Researcher: What surface of the target does the binder cover?

Modeller: It covers a patch of strands and loops on the ferredoxin subunit of anthranilate 1,2-dioxygenase from Bacteroidota, together with the acidic N-terminal stretch. All structures and binding outcomes discussed here are computed rather than measured.

Researcher: The target sequence is: MENFEDDDLEWHKVPVKIDESRNYVKALHVAGKKLCLIKEGDVLSVTSSRCPHAGADLTKGWCEEGKLVCPFHRHRFNLESGKGDEPQHNFIRIYPLKKEDGDFYVGIKKSLWNKIFG

The starting binder, a 123-residue nanobody numbered sequentially rather than by an antibody scheme, is: AVQLQASGGGFVQPGGSLRLSCAASGFTISIYSMGWFRQAPGKEREFVSAIGPRGSSTYYADSVKGRFTISRDNSKNTVYLQMNSLRAEDTATYYCAAASGIFGGRPLNIAYWGQGTQVTVSS

Each candidate is compared with the parent, the best design so far. In CDR1, binder S30 rests against target D42 and hydrogen-bonds to its backbone. What is the expected outcome of S30K?

Modeller: Binding is likely impaired. No reliable pose emerges, so the new contacts are unknown, but a long lysine probably cannot reproduce the short reach of serine's hydroxyl to that backbone.

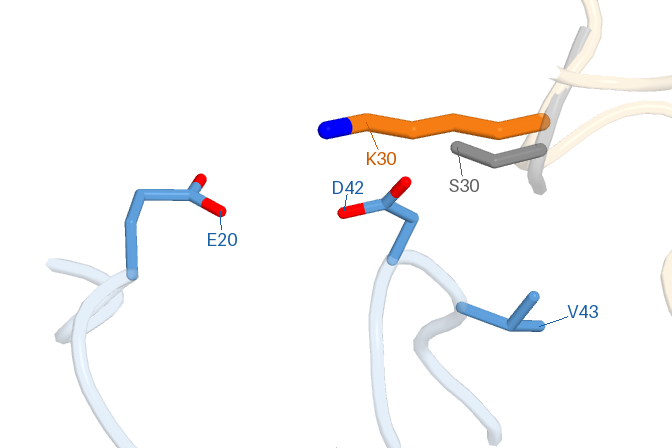
S30K near target E20, D42 and V43, with the old side chain gray, the new one orange and target residues blue. Each close-up shows one of several predicted models, with close polar atoms joined by dashes; only those that persist from model to model count as bonds in the text.

Researcher: In CDR2, binder R54 forms a salt bridge with target E40 and lies against V43, G66 and E80, its backbone hydrogen-bonding to E80. Does R54N gain or lose affinity?

Modeller: It is predicted to lose affinity, and its placement is uncertain. Asparagine is short and neutral, so it presumably gives up the salt bridge while covering less of this surface.

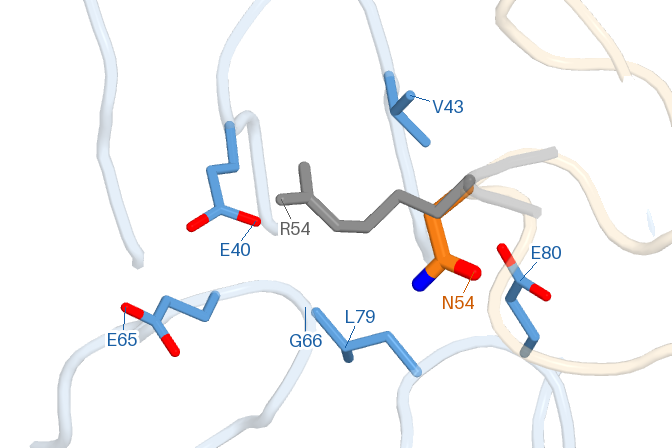
R54N laid onto the parent's pose, with target E40, V43, E65, G66, L79 and E80.

Researcher: Binder S56, in the same loop, hydrogen-bonds to target E80. Where does S56G land relative to the parent?

Modeller: Below it in predicted binding, with no dependable pose. Glycine removes the hydroxyl and may loosen the loop around E80.

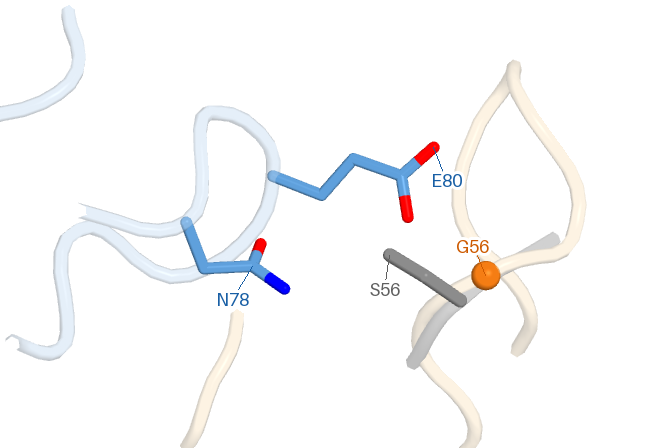
S56G beside target N78 and E80.

Researcher: Binder G52, also in CDR2, only grazes target E80. Is G52Y expected to increase affinity?

Modeller: No, a decrease is expected. The model settles on no clear pose; there may be no room for a ring where the loop approaches E80, or the loop may need glycine's flexibility.

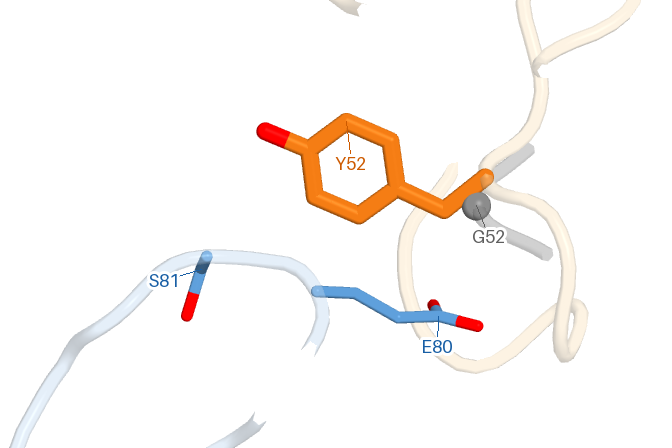
G52Y beside target E80 and S81.

Researcher: Back at binder R54, with its salt bridge to target E40 and contacts with V43, G66 and E80, is R54Y likely to be harmful?

Modeller: No, it is predicted to be highly beneficial, and this candidate becomes the parent. Y54 lies against target E40, V43, G66, E80 and now L79, and keeps the backbone hydrogen bond to E80. Elsewhere, binder P53 gains contact with target V43 and binder S57 gains a hydrogen bond to E80, while binder S100 loses one to the backbone of target L97. A broad ring seems to fit this partly hydrophobic surface well enough to outweigh the lost salt bridge.

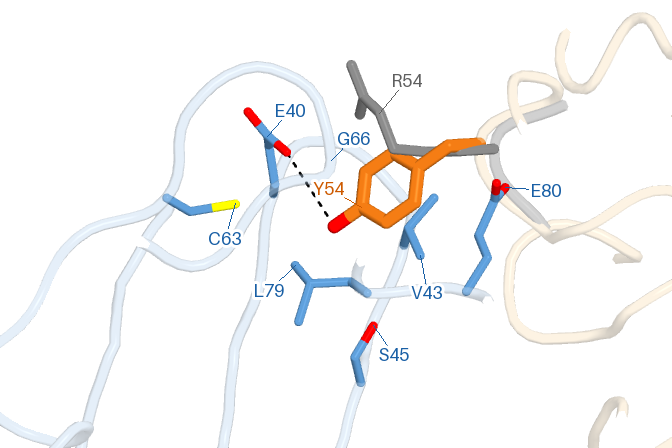
R54Y among target E40, V43, G66, L79 and E80.

Researcher: In CDR3, binder S100 sits against target W11. Does S100K make a better binder?

Modeller: No, a far poorer one is predicted, without a trustworthy pose. Lysine is probably too large for the space beside the tryptophan.

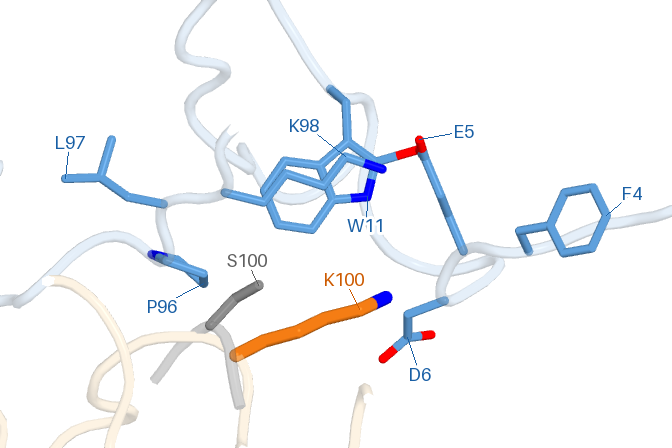
S100K near target W11, P96, L97 and K98.

Researcher: Binder Y54 now covers target E40, V43, G66, L79 and E80. What outcome is expected for Y54K?

Modeller: Binding is likely to be severely impaired, and the pose is unresolved. Despite the nearby glutamates, a positive charge on a thin, flexible chain apparently cannot replace the ring's packing.

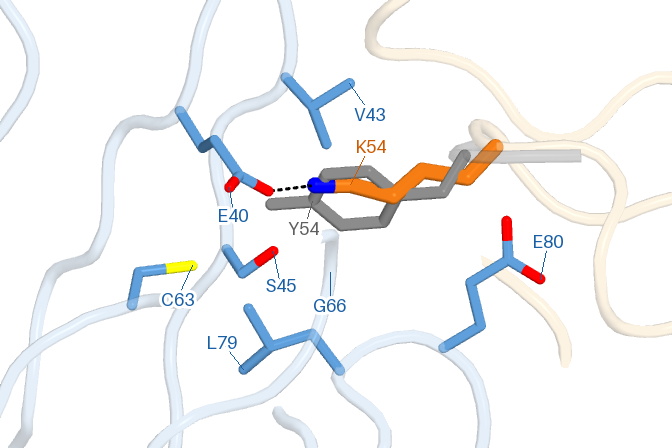
Y54K among target E40, V43, G66, L79 and E80.

Researcher: Y54L puts leucine in place of the ring on that same patch. Does it gain or lose affinity?

Modeller: It loses a great deal of predicted affinity and has no convincing pose. Hydrophobicity alone seems insufficient, since leucine lacks tyrosine's reach, flat face and hydroxyl.

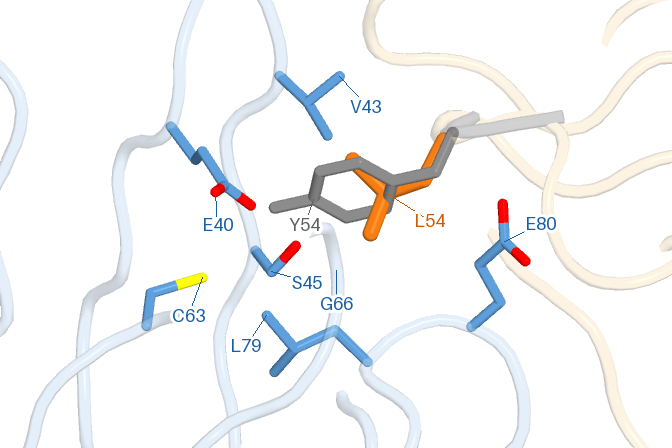
Y54L laid onto the parent's pose, with target E40, V43, G66, L79 and E80.

Researcher: Binder F103, in CDR3, makes no lasting contact with the target. Where does F103G land?

Modeller: Above the parent in predicted binding, so it is carried forward with R54Y. G103 makes no lasting contact either, so the contacts do not explain the gain. Glycine might let CDR3 adopt a more suitable shape.

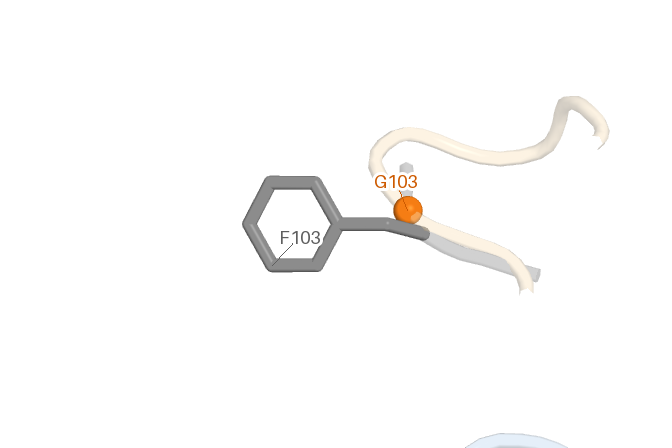
F103G, with no target residue close enough to be drawn.

Researcher: In this parent, binder Y32 of CDR1 leans on target K98 and hydrogen-bonds to the backbone of K99. Should Y32F increase affinity?

Modeller: No, a large decrease is expected, with no reliable pose. The substitution removes only the hydroxyl, which suggests that its bond to the target backbone matters greatly.

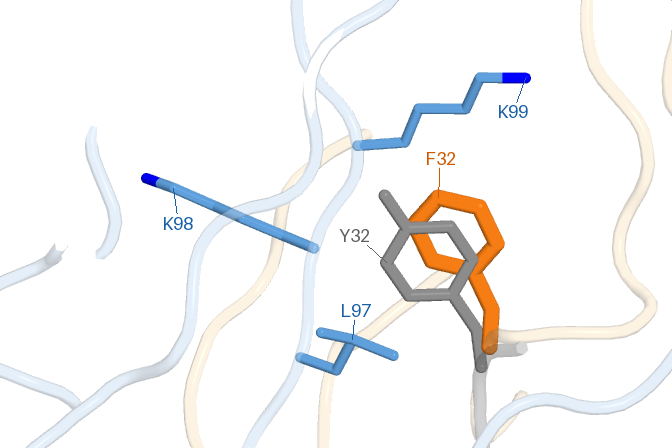
Y32F beside target L97, K98 and K99.

Researcher: Binder S56 now hydrogen-bonds to target E80 through both backbone and side chain. Is S56G likely to be harmful in this parent?

Modeller: Yes, it is predicted to be very harmful, and the placement is again uncertain. Losses in two different parents suggest that serine helps hold E80, through its hydroxyl or by steadying the loop.

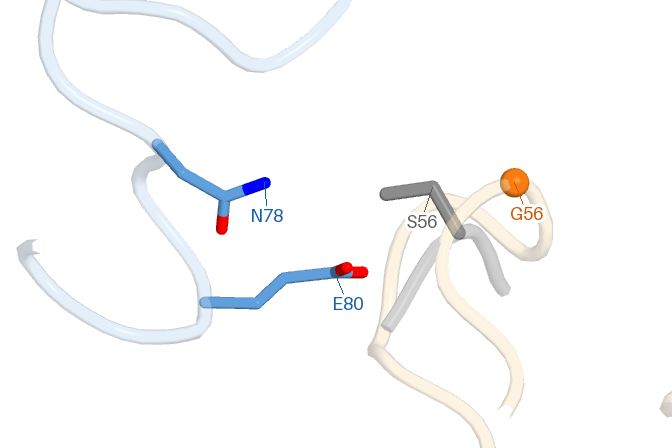
S56G in the current parent, beside target N78 and E80.

Researcher: Binder Y54 keeps its contacts from target E40 to E80, and in this parent also hydrogen-bonds to E40. Is the Y54V candidate a better binder?

Modeller: No, it is modelled as far poorer, with no settled pose. Short, branched valine cannot offer that hydrogen bond and probably cannot span the patch.

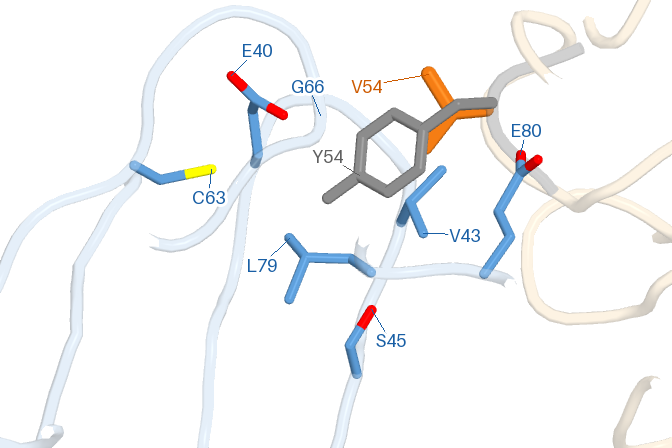
Y54V among target E40, V43, G66, L79 and E80.

Researcher: In CDR3, binder L108 just brushes target F4. What is the expected outcome of L108R?

Modeller: Binding is likely much improved, and the substitution joins the parent. R108 forms a salt bridge with target D6 and a hydrogen bond to the backbone of N3, although binder I110 loses contact with target F4. Arginine's length and charge appear to suit the acidic N-terminal stretch, where leucine made little contact.

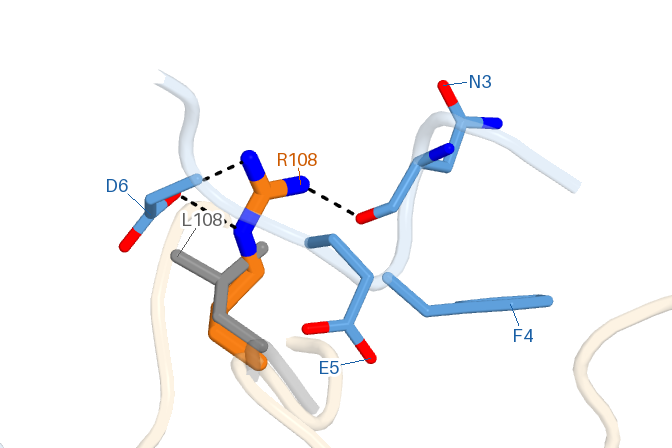
L108R beside target N3, F4, E5 and D6.

Researcher: Binder Y32 still rests on target K98 and bonds to the K99 backbone. Does Y32D gain or lose affinity?

Modeller: Predicted affinity falls sharply, and no clear pose emerges. Aspartate could in principle pair with a lysine, but it lacks the ring and is probably too short to reach that backbone.

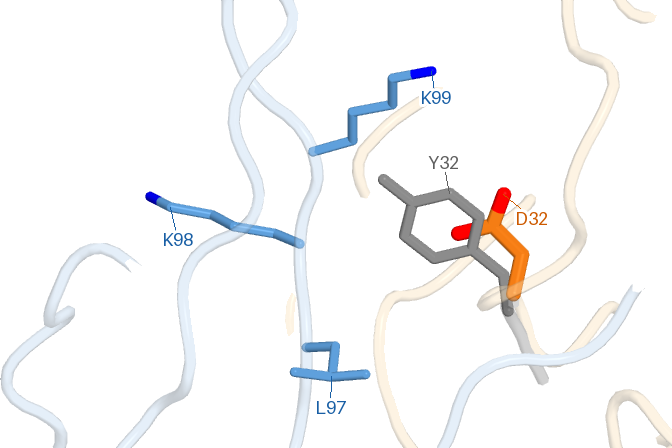
Y32D beside target L97, K98 and K99.

Researcher: Binder N109, in CDR3, shares a backbone-to-backbone hydrogen bond with target F4. It also lies against target D6, bonding to both its backbone and side chain. Where does N109G land?

Modeller: Below the parent in predicted binding. G109 only skims D6, while binder F37 loses contact with target F4 and binder S100 with target P96. The asparagine probably pins the N-terminal stretch in a way that supports contacts farther off.

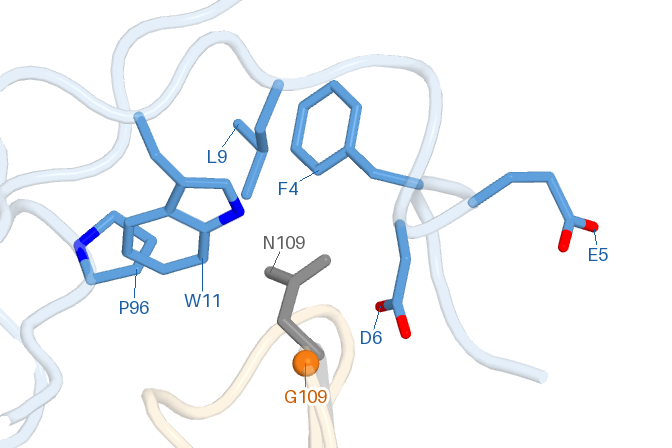
N109G near target F4, E5, D6, L9, W11 and P96.

Researcher: Which design is best overall?

Modeller: The one carrying R54Y+F103G+L108R, which has a confidently modelled interface and is predicted to bind far better than the start.

Its sequence is: AVQLQASGGGFVQPGGSLRLSCAASGFTISIYSMGWFRQAPGKEREFVSAIGPYGSSTYYADSVKGRFTISRDNSKNTVYLQMNSLRAEDTATYYCAAASGIGGGRPRNIAYWGQGTQVTVSS

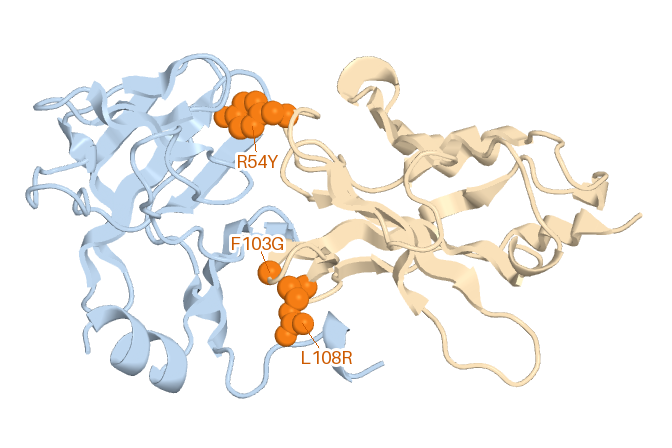
The final complex, with the target pale blue, the binder pale orange and the side chains that differ from the start as orange spheres.

Researcher: What does this target want from a binder?

Modeller: In CDR2, the predictions favor tyrosine at binder position 54, covering target V43, G66 and L79 and hydrogen-bonding to E40. Around it they favor keeping G52 and S56, in a loop that holds target E80 with hydrogen bonds. In CDR1, they favor hydroxyls that reach the target's backbone, from binder S30 to D42 and from binder Y32 to K99.

In CDR3, they favor a small serine at 100 beside target W11, arginine at 108 and asparagine at 109 to engage target D6 and the nearby backbone, and glycine at 103 for reasons the contacts leave open.

They argue against lysine at binder positions 30, 54 and 100, even with acidic target residues nearby, and against a bulky ring at 52 or an aliphatic side chain or asparagine at 54. They also disfavor removing the hydrogen-bonding groups of binder Y32, S56 and N109.